Engineer: The target is a bacterial protein of the C_GCAxxG_C_C family, possibly a single domain of it, and the binder is a nanobody.

Target sequence: MERREFLKSCSAGLALGAGALAANGVARAAEGKPELDADKLAKSAYEHFIPGGLTCCESVALAGCEALGVKSDLIPDITLGLAGGVGLQGQTCGSLTGAALVLSLGVAAQEKDYATKKKRTLQATARVYKQFEEQFGATNCRQLCGLDLTTPEGMQKLMGGVKKDVCSKFVDAAARTMTKELVGFQSAGAA

Starting nanobody: QVQLVESGGGSVQAGGSLRLSCAASGSTSSIELMAWFRQAPGKGREGVAVIGKKIYYADAVKGRFTISQDNAKNTLYLQMNSLKPEDTAMYYCAAFTVDAVRIAAFYSKVYDYWGQGTQVTVSS

Where do they meet?

Analyst: On a patch of helices and loops between target F136 and F170, gripped by the binder's CDR3 loop. Numbering runs sequentially along each chain, without an antibody scheme. Every structure and outcome here is computed, and none is measured in a lab.

Engineer: Taking that nanobody as the baseline, how does A104R+Y107M affect the bound state?

Analyst: It is predicted to be greatly destabilised, with no reliable pose. In the baseline, binder A104 rests on target C145, while binder Y107 lies across target G161, V162, D165 and V166, hydrogen-bonding to G161 and D165. Arginine may be too bulky, and methionine lacks the ring and hydroxyl, but their effects can't be separated.

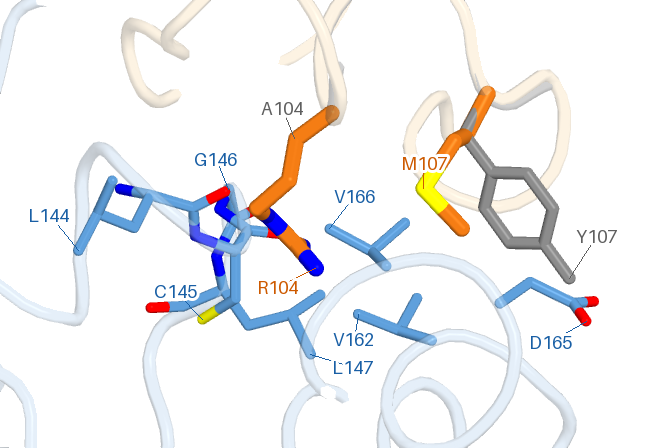
A104R+Y107M overlaid on the baseline pose near target C145 and D165, with old side chains gray, new ones orange and target residues blue. These views use one predicted model apiece and draw its polar contacts as dashes; the text counts only contacts that most of the models share.

Engineer: Is K54N, in CDR2, predicted to bind more strongly?

Analyst: No, it appears comparable. Neither lysine nor asparagine keeps a steady contact with the target, which probably explains the indifference. The baseline stays.

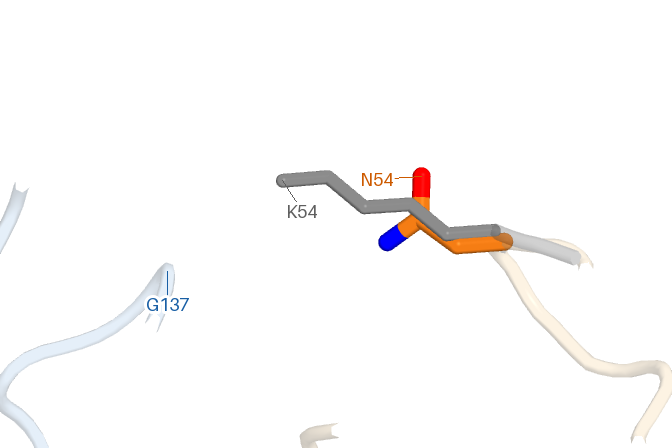
K54N, shown with target G137.

Engineer: Does V98I+D112S represent an improvement?

Analyst: Yes, a predicted improvement, and it becomes the baseline. Binder V98 touches target R142, whereas the longer isoleucine also reaches G146, L147 and D148. Binder position 112 trades a salt bridge with target K157 for a hydrogen bond, and binder F96 eases off target G146. Fuller packing plausibly outweighs those losses, though neither mutation is tested alone.

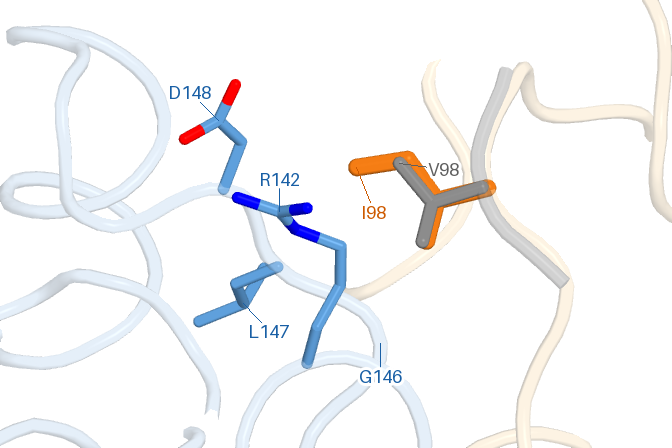
V98I beside target R142, G146, L147 and D148.

Engineer: Suppose I say D99N would impair recognition of the target. True?

Analyst: Not true; recognition is predicted to improve, so N99 is carried forward. In this baseline, binder D99 only grazes target R142, Q143 and G146, and asparagine grazes the first two. The contacts don't explain the gain, although a neutral amide may be easier to shield from water than a charged carboxylate.

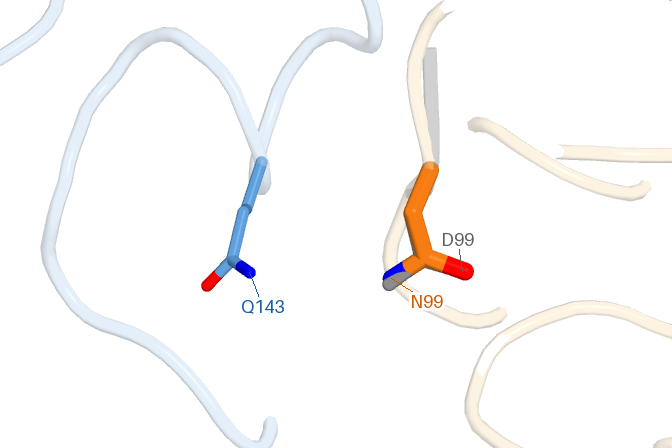
D99N beside target Q143.

Engineer: What does I103P+V110A do to the bound state?

Analyst: The prediction is severe destabilisation, with no dependable placement. Binder I103 nestles among target F136, V166, K169 and F170. Binder V110 sits against target G146, its backbone bonded to K157. Proline constrains the loop and alanine offers less hydrophobic surface, so either could be responsible.

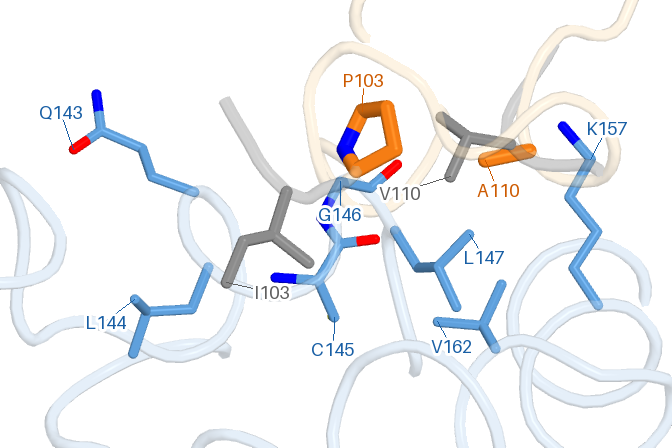
I103P+V110A overlaid on the baseline pose near target G146, K157 and V162.

Engineer: Should I103F bind more strongly?

Analyst: No, it is predicted to bind far more weakly. The ring keeps target F136 and K169 but loses V166 and F170, and binder V101 stops packing against target Q143. This hydrophobic spot seems to suit a compact, branched side chain better than a broad ring.

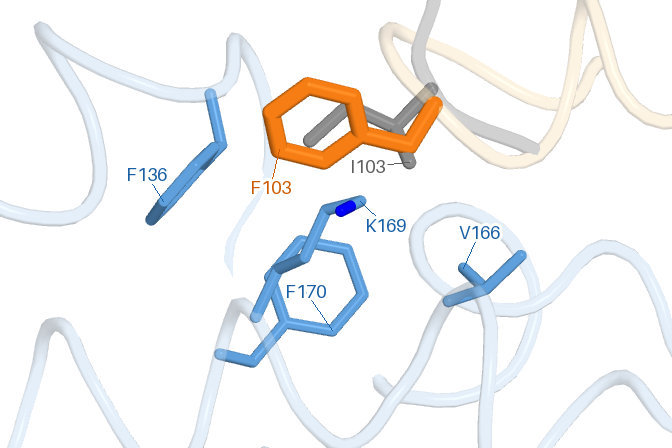
I103F among target F136, V166, K169 and F170.

Engineer: Is F96Q+I98Y an improvement?

Analyst: No, a predicted regression. Binder position 96 is peripheral with either residue. Y98 retains target R142 and gains a hydrogen bond to D148, but gives up isoleucine's packing on G146 and L147. Binder V110 also loses its backbone bond to target K157. The new polar contact apparently can't cover the pair's losses.

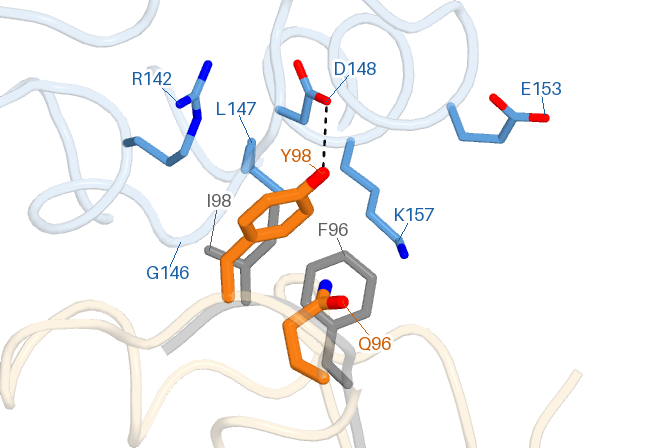
F96Q+I98Y near target R142, G146, D148 and K157.

Engineer: Would it be true to say F96L+Y111W impairs recognition?

Analyst: No; predicted recognition improves greatly, and both mutations join the baseline. Binder Y111 only brushes target K157, whereas W111 forms a backbone hydrogen bond with it. L96, like F96, hardly meets the target. Elsewhere, binder N99 gains a backbone bond to target Q143 and binder V110 packs against target V162, while binder S112 loses its bonds to target E153 and K157. The pair may reseat the loop, but neither mutation can claim the credit alone.

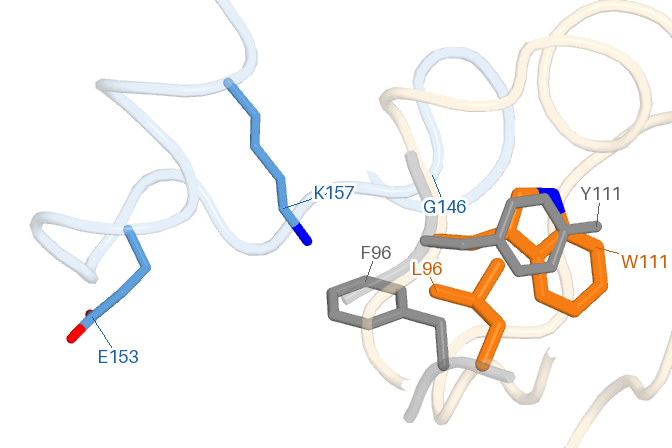
F96L+Y111W near target G146, E153 and K157.

Engineer: How would you characterise the impact of I98R+A104L on the bound state?

Analyst: It is strongly destabilised in the prediction, and no convincing arrangement emerges. Arginine replaces binder I98's close packing with a positive charge near target R142, albeit also near D148. Leucine adds bulk where binder A104 meets target C145. Repulsion and crowding are both possible causes.

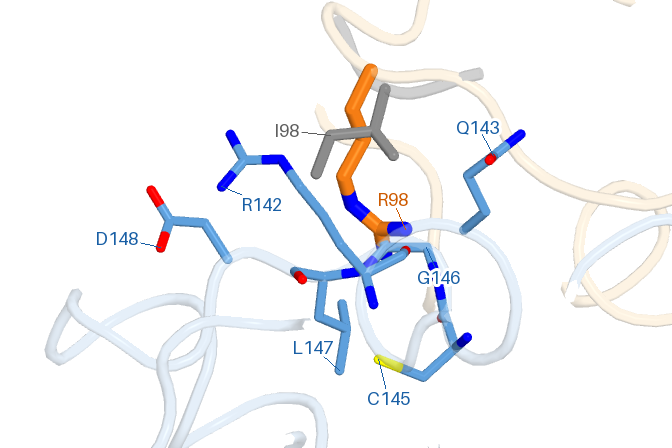
I98R overlaid on the baseline pose near target R142, L147 and D148.

Engineer: Is A100T expected to bind more strongly?

Analyst: No, it appears to bind more weakly. Binder A100 just skims target Q143 and G146. Threonine hydrogen-bonds to both their backbones and packs against G146, and binder S112 regains its bond to target K157. Yet binder N99 loses its backbone bond to target Q143. That exchange may be costly, but the contacts alone don't account for the decline.

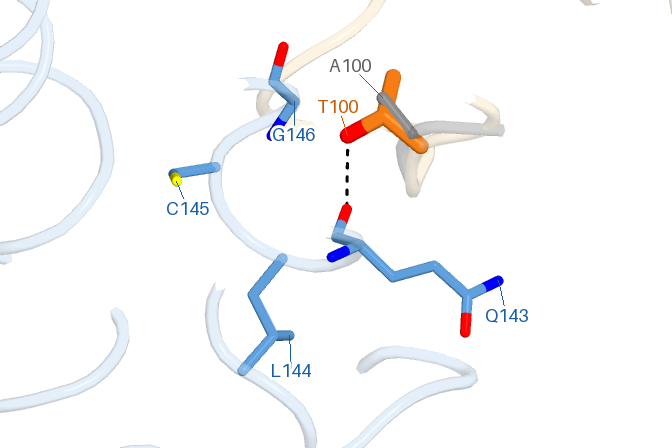
A100T beside target Q143 and G146.

Engineer: Does A100S+Y107L improve binding?

Analyst: No, a large predicted regression, with no trustworthy pose. Serine adds a hydroxyl at the lightly engaged binder position 100. Leucine at 107 stays hydrophobic, but can't reproduce tyrosine's flat face or its hydrogen bond to target D165. That loss is a plausible cause, though serine may contribute.

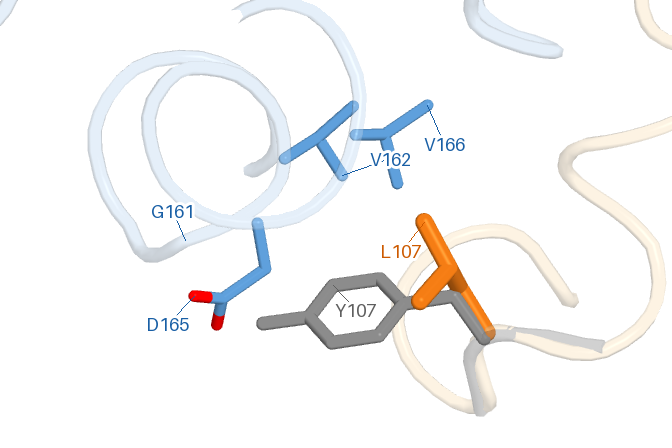
Y107L overlaid on the baseline pose near target G161, V162, D165 and V166.

Engineer: True or false: Y107K+V110A would impair recognition?

Analyst: True; predicted recognition is badly impaired, and the binder's placement is uncertain. Lysine could in principle pair with target D165, but it removes the ring covering G161, V162 and V166. Alanine trims binder V110, which now rests on target G146 and V162. Together they probably strip too much packing from around V162.

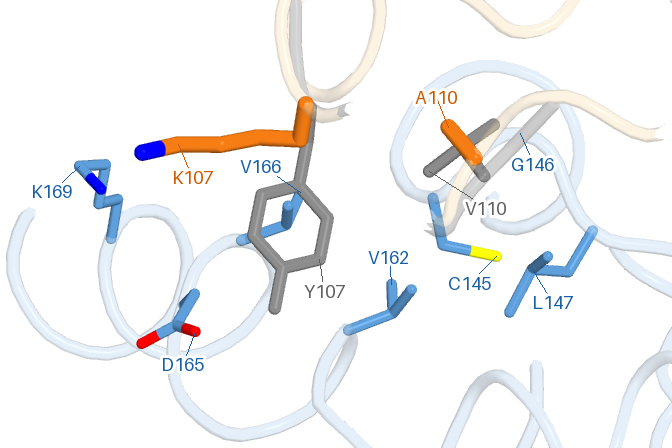
Y107K+V110A overlaid on the baseline pose near target G146, V162, D165 and V166.

Engineer: How does the bound state respond to A104W+Y107T?

Analyst: It is predicted to be much less stable, without a credible pose. Tryptophan puts a very large side chain where alanine meets target C145. Threonine keeps a hydroxyl but is probably too short to reach target D165 as tyrosine does. The blame can't be divided.

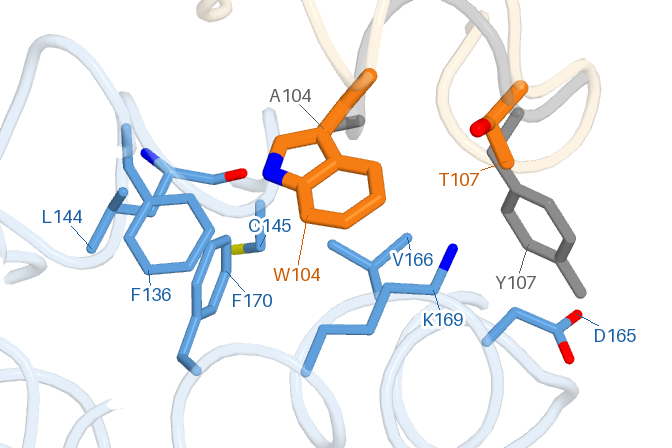
A104W+Y107T near target C145, D165 and V166.

Engineer: Is I55T+A104P predicted to bind more strongly?

Analyst: No, it appears far weaker. Binder position 55, in CDR2, has no lasting target contact either way. P104 adds target L144 and V166 to alanine's contact with C145, but binder V110 leaves target V162 and binder W111 loses its backbone bond to target K157. Proline may distort the loop, although an indirect effect of T55 remains possible.

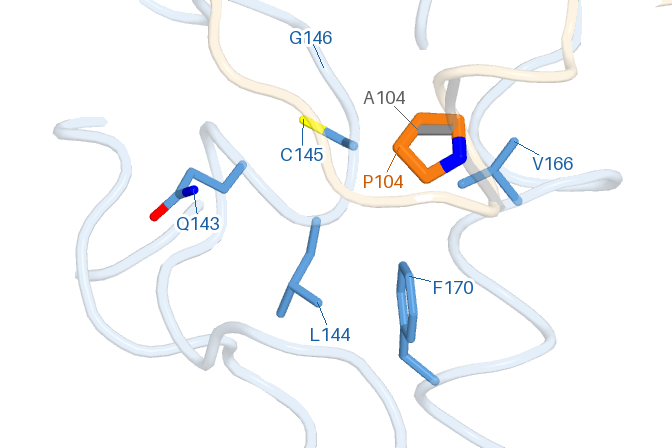
A104P beside target L144, C145 and V166.

Engineer: Does I103F+A104S represent an improvement?

Analyst: No, a steep predicted regression. In this baseline, binder I103 contacts target F136 and K169; phenylalanine keeps K169 but exchanges F136 for V166 and F170. S104 stays on target C145 and bonds to the backbone of L144. Binder V110 loses both its packing on target V162 and its backbone bond to K157. Since I103F also fares poorly alone, this step says little about serine.

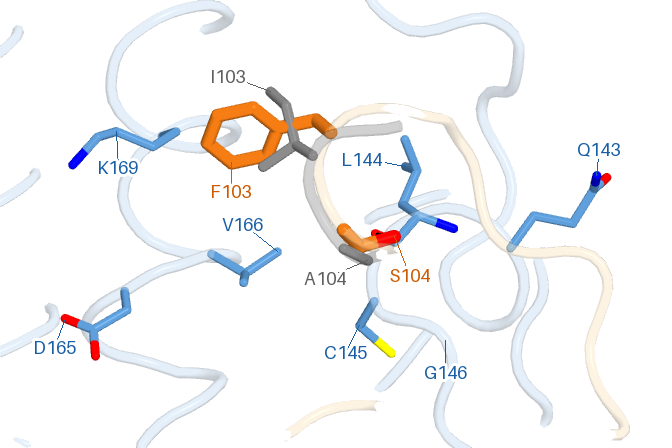
I103F+A104S near target L144, C145, V166 and K169.

Engineer: I98L+S112T would impair recognition. True?

Analyst: True, according to the prediction. Leucine keeps target R142, L147 and D148 but misses G146. T112 hydrogen-bonds to target K157, which S112 only brushes. Meanwhile, binder N99 and W111 lose their backbone bonds to target Q143 and K157, and binder V110 slips off target V162. Even conservative swaps seem able to shift the loop, so the baseline stays.

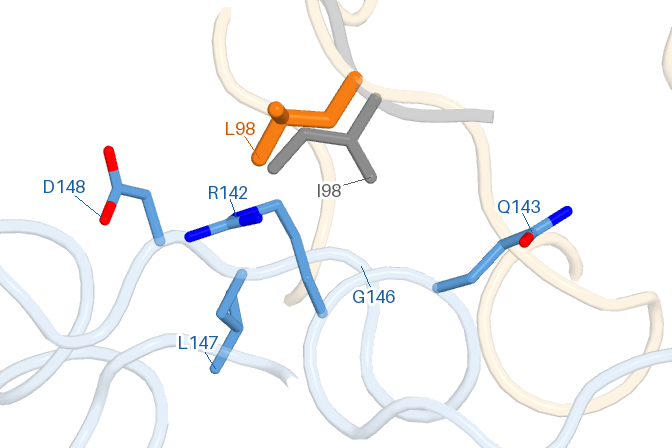
I98L beside target R142, G146, L147 and D148.

Engineer: Which design is best overall?

Analyst: The one carrying F96L+V98I+D99N+Y111W+D112S. It is predicted to bind far better than the start, with a confidently modelled interface.

Final sequence: QVQLVESGGGSVQAGGSLRLSCAASGSTSSIELMAWFRQAPGKGREGVAVIGKKIYYADAVKGRFTISQDNAKNTLYLQMNSLKPEDTAMYYCAALTINAVRIAAFYSKVWSYWGQGTQVTVSS

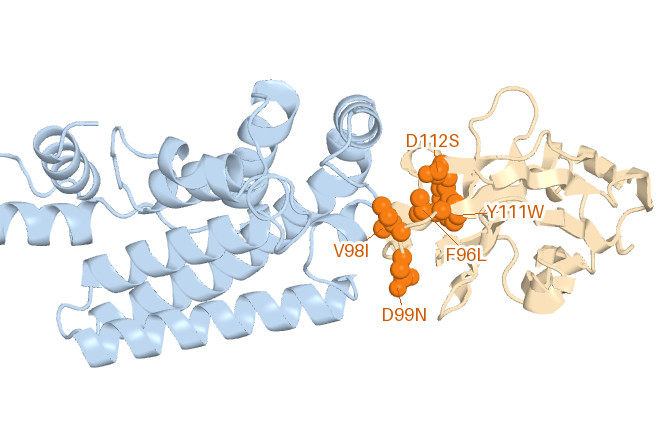
The final complex, with the target pale blue, the binder pale orange and side chains that differ from the start as orange spheres.

Engineer: So what does this target want from a binder?

Analyst: The predictions favor a CDR3 that combines close hydrophobic packing with backbone hydrogen bonds. On the binder, that means isoleucine at 98 against target R142 and G146 to D148, neutral asparagine at 99, valine at 101 along target Q143 and L144, and isoleucine at 103 against target F136 and K169.

They also favor small alanines at binder 100 and 104, and tyrosine at 107 to cover target V162 and V166 while bonding to D165, though the evidence at 104 and 107 comes only from paired mutations. Binder K109 bonds to target G160, and V110 and W111 make backbone bonds to target K157, with W111 favored in combination with L96. A salt bridge from binder 112 looks dispensable.

The predictions argue against phenylalanine at 103, bulk at 104, proline at either, replacing Y107 and shrinking V110. They also disfavor new side-chain hydrogen bonds that come at the expense of the loop's backbone bonds to target Q143 and K157.